# Substitutions in an antibody Fv against a TusA family sulfurtransferase

The target is a sulfurtransferase TusA family protein: MDVEELKNLKPDLVVDARGQSCPGPMLEAKKALTKVPAGGILEVLSSDKGTRRDLPALCKKMGHEFLGYIEEGGYDRLFVRKKK

The starting Fv, with heavy chain (HC) and light chain (LC) each numbered sequentially: VH: EVQLVESGGGLVKPGGSLRLSCAASGFTFSNYYMHWVRQTPEKRLEWVATIYQVFDLEYFPDSVKGRFTISRDNAKNSLYLQMNSLRAEDTAVYYCARSAFISGRIYYDALAVWGQGTTVTVSS VL: DIVMTQTPLSLSVTPGQPASISCKSSQRLDDSDGDAYLNWYLQKPGQSPQLLIYYASNRFSGVPDRFSGSGSGTDFTLKISRVEAEDVGVYYCMQVSQDTDTFGGGTKVEIK

Folding the sequences together gives this model.
Amino acid sequence: MDVEELKNLKPDLVVDARGQSCPGPMLEAKKALTKVPAGGILEVLSSDKGTRRDLPALCKKMGHEFLGYIEEGGYDRLFVRKKK
Amino acid sequence: EVQLVESGGGLVKPGGSLRLSCAASGFTFSNYYMHWVRQTPEKRLEWVATIYQVFDLEYFPDSVKGRFTISRDNAKNSLYLQMNSLRAEDTAVYYCARSAFISGRIYYDALAVWGQGTTVTVSS
Amino acid sequence: DIVMTQTPLSLSVTPGQPASISCKSSQRLDDSDGDAYLNWYLQKPGQSPQLLIYYASNRFSGVPDRFSGSGSGTDFTLKISRVEAEDVGVYYCMQVSQDTDTFGGGTKVEIK
């Protein structure tokens, strides 16, 4: 998805993991996905740049869809669609 | 004390296979990114593989993707590199490396701890 | 892939004199928040590489303050303010800004 499409998403859950170091943002994202309904959107806020590479890989392994991210000042907004 | 010790290097024919091991000590092994980096006879350094152990996420450059696999055994604090379909250009010293831990943060992309290396020679 | 070019290929330095090593990348290594994803390593003769500088300018623990890193965008520099005999070896830069990591070709530093 492009940035404009991402900005228009309405997440079902937002996890604020800013300020957490590895593995914190990834653990919070994985835990939060259990609370998101099937087809729902999770937004993750992360200041850890590793999340840009690792969250898409985790989504692929878990069978979820990584939609993209938006770079903000000092952190990212990363978006995941829970498939099932 | 944080230590990494590689083993399993040797002479192998093209098309053959070899499994490298890296024994880790002095840190919580399962919490870190672990890496394999090789140094060619020409002294070039090449990244070969990364595993993010908490989630079993694996990363490879195109040059080895599909031929190499990375794995671990947390009970033994050991990292492995399985190398298949070996080619002459895979000849190198193979290093095991761990990500930096600085001020309570893991910098996955900064390689702070290195082993002494194990030599792999692929030759007829 | 991001190509990393180091200059010079080798450097012969009188002890106590400064040294400067350049690393240039084919693409920008920084992002909008100012972090630059470029690390420096030293490999002394007969040893494994050791981390000197991470994220362009941060000295790793135990690295003497005569080592400093700088740069942004595509141009990065490692400086040694006064070269000592223990500083001989090959210096490598490494970009870590993309899904793949790549090293520069190395700069050999010798004492003349």

Structures and binding changes alike come from a model's prediction of each variant's interface, and none is measured.

## HC F55G + D56Y

This CDR-H2 pair scores below the starting design, which remains the parent sequence. Glycine removes an aromatic side chain and frees the backbone, while tyrosine puts a ring in place of the neighbouring acid. Neither design is placed reliably on the target, so contacts cannot explain the drop.

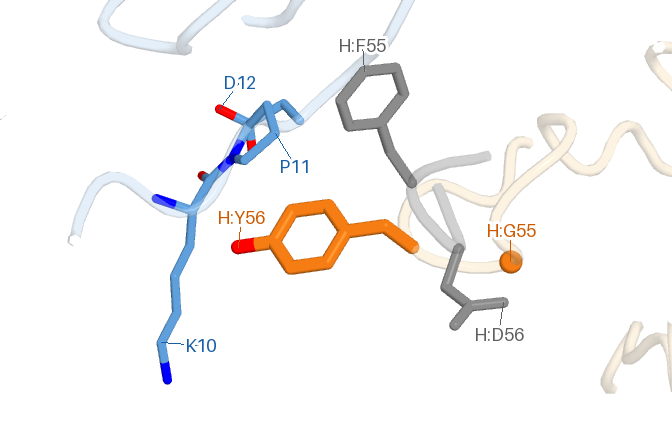
HC F55G + D56Y near target K10, P11 and D12, with the old binder laid onto the new pose, old side chains in gray, new ones in orange and target residues in blue. The close-ups each come from a single predicted structure, whose polar contacts are dashed; the text goes by what most predictions agree on, which may be fewer bonds.

## HC L57Y + Y59F + R105M + Y108F

With these substitutions in CDR-H2 and CDR-H3, the modelled interaction gets weaker. Two hydroxyls and a positive charge disappear, and a leucine becomes a larger aromatic. The binding mode stays uncertain, and the starting sequence is kept.

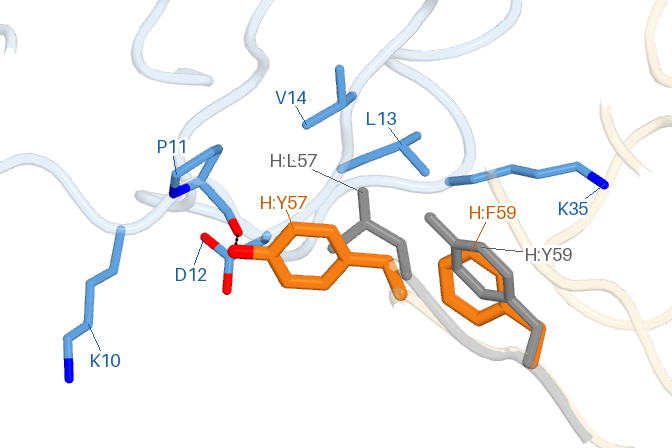
HC L57Y + Y59F near target K10 to V14 and K35, with the old binder overlaid on the new pose.

## HC F55K + R105S

The variant scores below the parent sequence and is dropped. In effect, it moves a positive charge from CDR-H3 to CDR-H2 at the cost of a hydrophobic ring. There is no dependable complex to show which half matters.

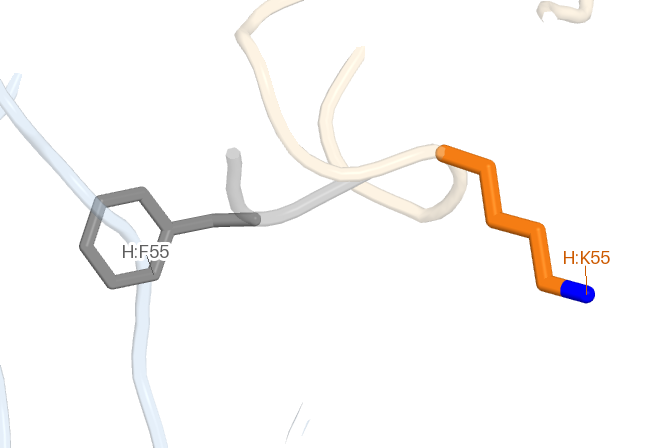
HC F55K with the old binder overlaid on the new pose and no target residue close enough to draw.

## HC F55Y + Y59F + G104E + LC D33S

Together these weaken the modelled interaction, so none is carried forward. CDR-H2 gains one hydroxyl and loses another, CDR-H3 trades a flexible glycine for an acid, and CDR-L1 loses an acid. The Fv still has no settled position, and the four effects cannot be separated.

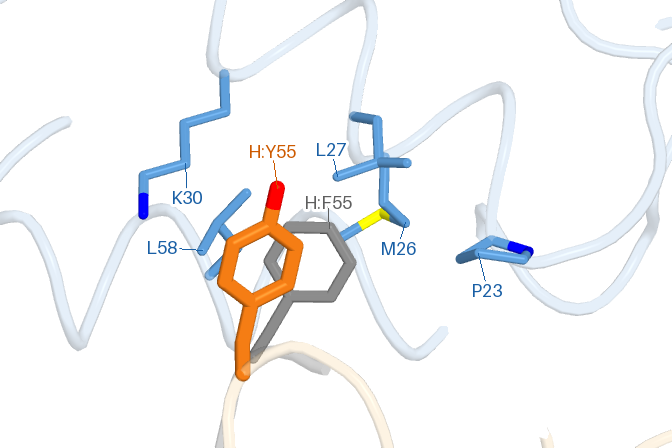
HC F55Y with target P23, M26, L27, K30 and L58.

## HC L57R + LC Y37W

This pair scores below the starting design, which stays in place. Arginine puts a long charged chain at a hydrophobic CDR-H2 position, and tryptophan replaces a CDR-L1 phenol with a bulkier ring. The docking is too uncertain to blame either one.

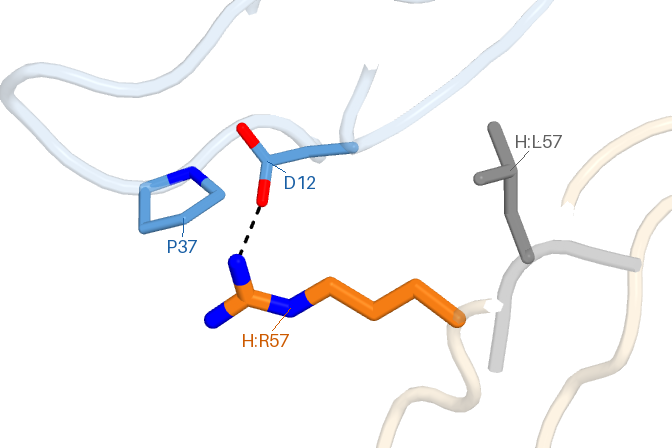
HC L57R near target D12 and P37, with the old binder superimposed on the new pose.

## HC Y59I + LC D31H

The modelled interaction is weaker with these two, and the parent sequence is unchanged. CDR-H2 loses a ring and its hydroxyl, while CDR-L1 exchanges a negative charge for a mostly neutral imidazole. There are again no trustworthy contacts to compare.

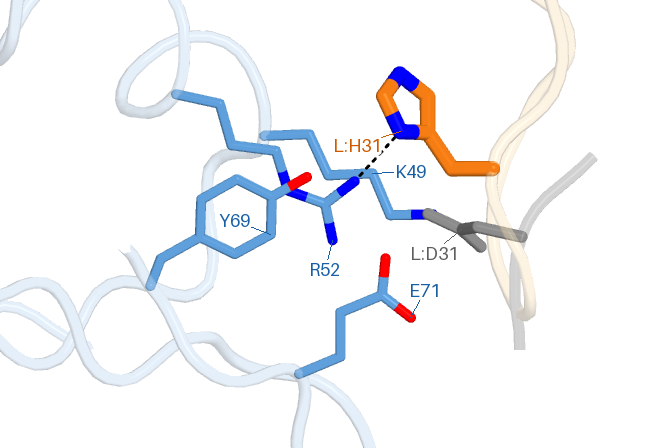
LC D31H with target K49, R52, Y69 and E71.

## HC Y52K + G104Y

This variant scores below the parent sequence and is set aside. Lysine adds charge to CDR-H2, and replacing glycine with tyrosine may restrict the shapes CDR-H3 can adopt. That remains a guess, since neither design docks convincingly.

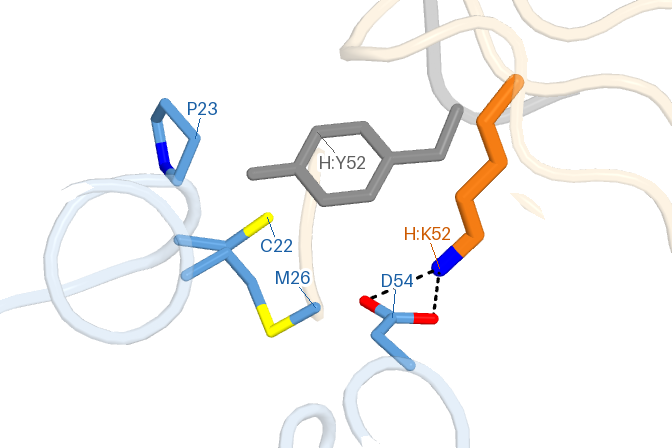
HC Y52K with target C22, P23, M26 and D54.

## HC Y52W + R105V + LC D33N + D35V

The combination gives a weaker modelled interaction and is not kept. It enlarges a CDR-H2 aromatic and removes three charges, one from CDR-H3 and two from CDR-L1. The complex remains unresolved, and the result says little about any one substitution.

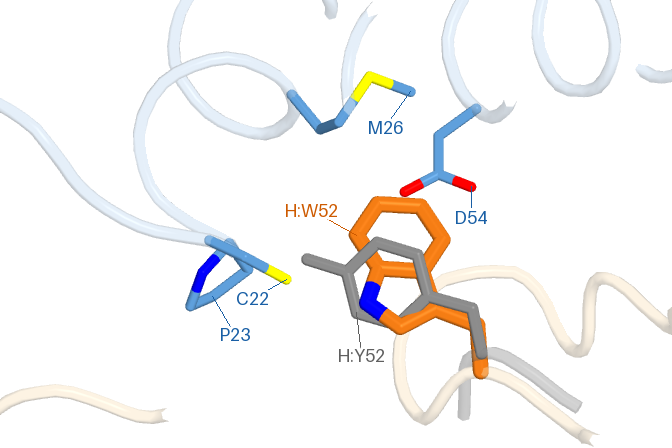
HC Y52W with target C22, P23, M26 and D54.

## LC D33N

On its own, LC D33N scores above the starting design and becomes the parent sequence. The Fv now takes a well-defined position on the target. In CDR-L1, LC N33 rests against target G73 and hydrogen bonds to the backbone of target G74.

Asparagine is about the size of aspartate, but it is neutral and can donate a hydrogen bond. That plausibly suits a glycine loop that offers mostly backbone and follows the acidic target residues E71 and E72. The same substitution is part of the preceding variant, where its companions apparently mask the benefit.

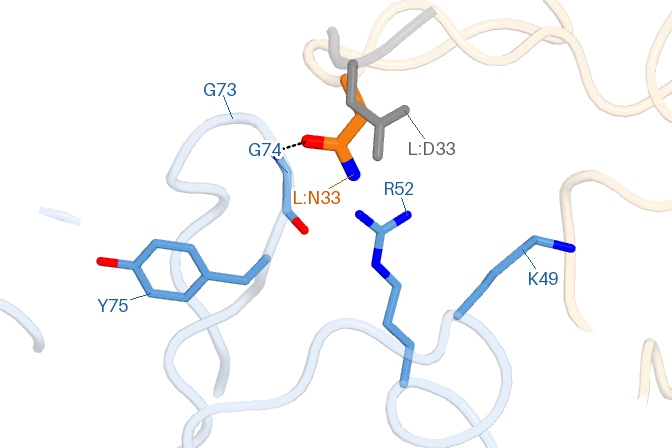
LC D33N with target K49, R52, G73, G74 and Y75.

## HC I106F

This CDR-H3 variant scores about level with the parent sequence, so isoleucine stays. Both side chains lie against target C22. The larger ring finds no new partner, which may be why the extra hydrophobic surface makes little difference.

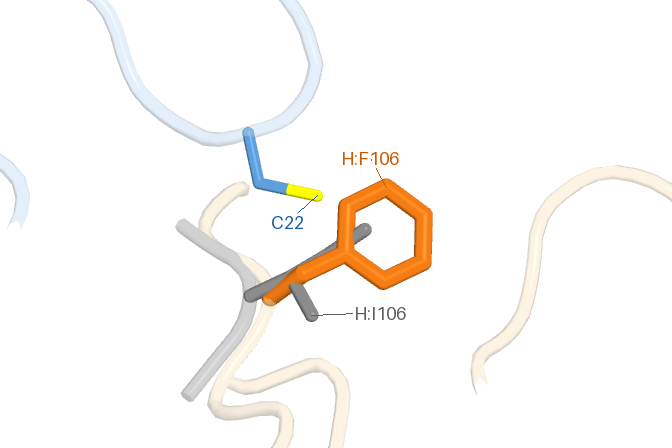
HC I106F beside target C22.

## HC D56N + D109Y + LC D31T + S32E

The modelled interaction gets far weaker, and the set is discarded. In the parent sequence, HC D109 in CDR-H3 forms a salt bridge with target K49, and HC D56 in CDR-H2 has a backbone hydrogen bond to target K61. In CDR-L1, LC D31 pairs with target R52, while LC S32 hydrogen bonds to target E71.

The variant has no reliable binding mode. It removes the acids from both salt bridges and introduces a glutamate where it would face target E71. Lost attraction and added repulsion are both reasonable suspects.

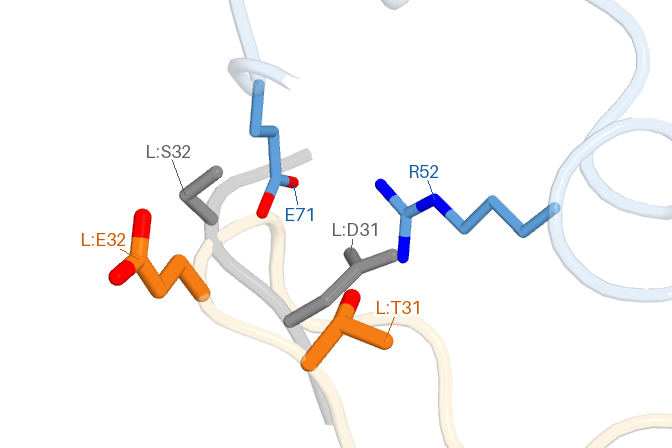
LC D31T + S32E with target R52 and E71.

## HC Y52A + I106Y + Y108W + LC S97N

This set scores above the parent sequence, and all four substitutions carry forward. In CDR-H2, HC Y52 lies against target C22 and D54, whereas alanine only grazes D54. In CDR-H3, HC Y106 lightly touches target S21 and C22, replacing the firmer isoleucine contact with C22. HC W108 gives up the tyrosine's hydrogen bond to target K49 and lies across K49, G50 and R53. In CDR-L3, LC N97 loses the serine's faint contact with target K49.

The gains may lie with the neighbours. HC Q53 now meets target C22 and P23, and HC Y59 hydrogen bonds to the backbone of target R53, although LC V96 loses a backbone hydrogen bond to target K49. Removing the ring at HC 52 might let CDR-H2 settle closer, but no variant isolates that effect.

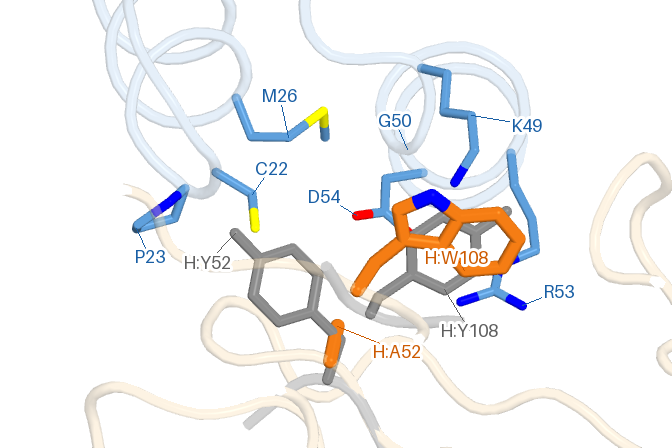
HC Y52A + Y108W with target C22, P23, M26, K49, G50, R53 and D54.

## HC Y33N + Y59L + R105H + W108Q

The variant scores far below the new parent sequence and is dropped. Before the change, HC Y33 in CDR-H1 and HC Y59 in CDR-H2 both press against target D54 and hydrogen bond to it. In CDR-H3, HC R105 touches target S21 and bonds to the backbone of target G19, while HC W108 covers the helix around target G50.

Afterwards, the model cannot place the Fv with confidence. Three aromatic rings are gone at once, and the smaller replacements probably cannot provide the same reach or flat packing surface.

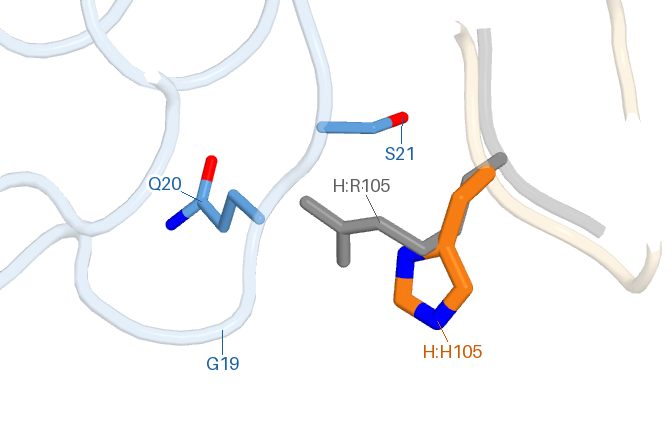
HC R105H near target G19, Q20 and S21, with the variant laid onto the earlier design's pose.

## HC W108Y + D109A

With this CDR-H3 pair the modelled interaction gets stronger, making it the parent sequence. Tyrosine covers target K49, G50 and R53 as tryptophan does, so the larger ring seems unnecessary. HC D109 has by now lost its salt bridge, and neither it nor alanine holds a steady target contact. Elsewhere, LC Q98 gains a backbone hydrogen bond to target R53.

A smaller ring or the removal of an unpaired charge could ease the fit. The two changes arrive together, so neither gets the credit alone.

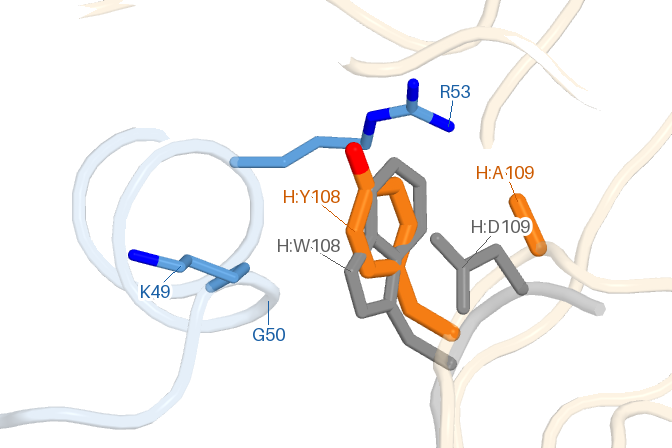
HC W108Y + D109A with target K49, G50 and R53.

## HC F55W + L57H + LC D31N + V96D

These four score far below the parent sequence, which is retained. HC F55 normally sits among target M26, L27, K30 and L58, with HC L57 alongside on target D54, A57 and L58. LC D31 supplies the salt bridge to target R52, and LC V96 in CDR-L3 just brushes target R53.

The variant loses its defined placement. Tryptophan may be too bulky, and histidine too polar, for that largely hydrophobic helical patch. The aspartate-to-asparagine swap that helps at LC 33 also has a different context at LC 31, where it removes a charge that has a partner.

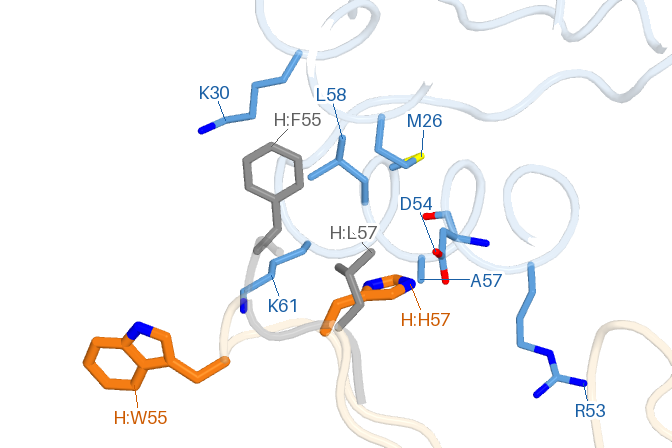
HC F55W + L57H near target M26, K30, D54, A57, L58 and K61, with the variant laid onto the earlier design's pose.

## HC Y33F + V54I + LC S32A + D35E

The modelled interaction becomes much weaker, and nothing carries forward. In the parent sequence, HC Y33 hydrogen bonds to target D54 and LC S32 to target E71. HC V54 fits against target P23 and L27, and LC D35 forms a salt bridge with target K49.

Each substitution looks conservative, yet together they leave no dependable complex. Two remove hydroxyls and two add a carbon to side chains already in contact, suggesting that this interface depends on specific hydrogen bonds, close spacing or both.

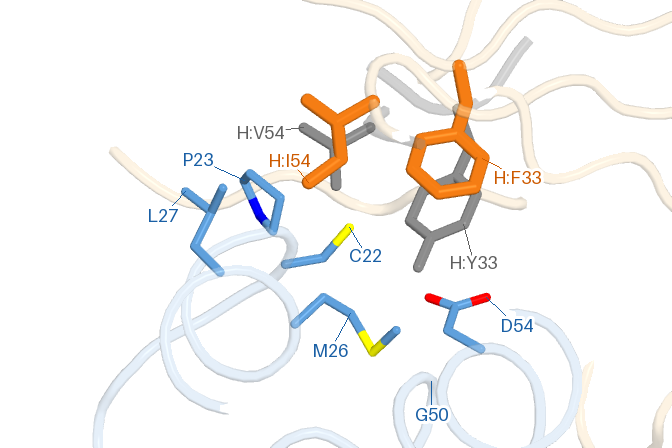
HC Y33F + V54I with target C22, P23, M26, L27, G50 and D54.

## HC D56W + Y106H + Y108H + LC Y37E

This variant scores far below the parent sequence and is set aside. The Fv shifts on the target. HC W56 touches target L27 in place of the backbone hydrogen bond to target K61, and HC H106 leaves target S21 to bond with D48 and the K49 backbone. HC H108 keeps target G50 and R53 but loses K49. LC E37 makes no lasting contact, whereas tyrosine lies against target K49 and hydrogen bonds to R52.

In the shifted complex, HC V54 loses target L27, HC F55 loses target M26 and K30, and HC R105 approaches the like charges of target K49 and R52. Poorer hydrophobic packing and repulsion probably outweigh the new hydrogen bonds.

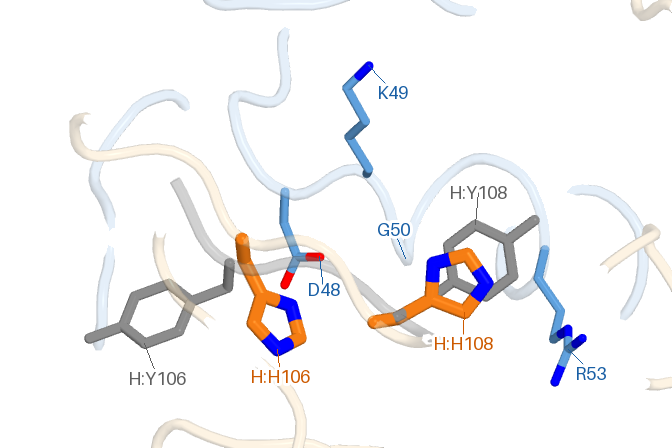
HC Y106H + Y108H near target D48, K49, G50 and R53, with the old binder overlaid on the new pose.

## HC Q53P

Proline at this CDR-H2 position weakens the modelled interaction, so glutamine stays. Both residues contact target C22 and P23, but proline cannot donate the hydrogen bond to the C22 backbone.

The effects also spread. HC D56 loses its bond to target K61, HC R105 comes away from target S21 and HC Y108 from target K49, while HC Y106 gains contact with target C22. The missing donor and a stiffer loop could both contribute.

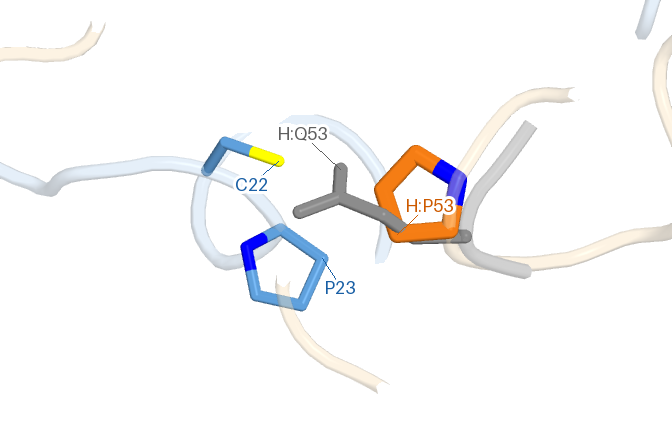
HC Q53P with target C22 and P23.

## What the predictions favor for this target

The best design is the parent sequence established by HC W108Y + D109A. It differs from the start by HC Y52A + I106Y + D109A + LC D33N + S97N, scores far above it, and has a confidently predicted interface.

Its sequence is: VH: EVQLVESGGGLVKPGGSLRLSCAASGFTFSNYYMHWVRQTPEKRLEWVATIAQVFDLEYFPDSVKGRFTISRDNAKNSLYLQMNSLRAEDTAVYYCARSAFISGRYYYAALAVWGQGTTVTVSS VL: DIVMTQTPLSLSVTPGQPASISCKSSQRLDDSNGDAYLNWYLQKPGQSPQLLIYYASNRFSGVPDRFSGSGSGTDFTLKISRVEAEDVGVYYCMQVNQDTDTFGGGTKVEIK

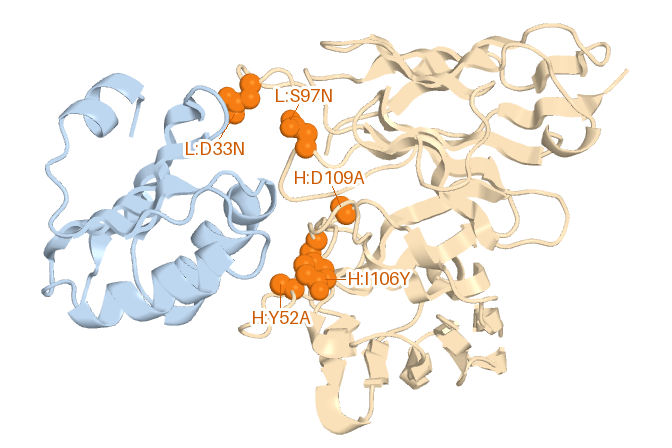
The whole final complex, with the target in pale blue, the binder in pale orange and side chains that differ from the start as orange spheres.

On the heavy chain, the predictions favor hydrophobic side chains at V54, F55 and L57, covering target P23 and the helical patch around M26, L27, A57 and L58. They also favor residues that both pack and hydrogen bond: HC Y33 and Y59 at target D54, and HC Q53 at the target C22 loop. Tyrosine or tryptophan at HC 108 covers target K49, G50 and R53, while alanine is sufficient at HC 52 and 109.

On the light chain, the favored surface is polar. LC D31, D35 and D101 pair with target R52, K49 and R53 respectively, and LC S32 and Y37 hydrogen bond to target E71 and R52. Neutral asparagine at LC 33, facing the target's glycine loop, is the only substitution predicted to strengthen binding when tested alone.

The predictions argue against aspartate at LC 33 and proline at HC 53. With less certainty about the individual positions, they also disfavor combinations that strip out the contacting rings and hydroxyls, remove paired acids, or add bulk and polarity at the hydrophobic CDR-H2 positions.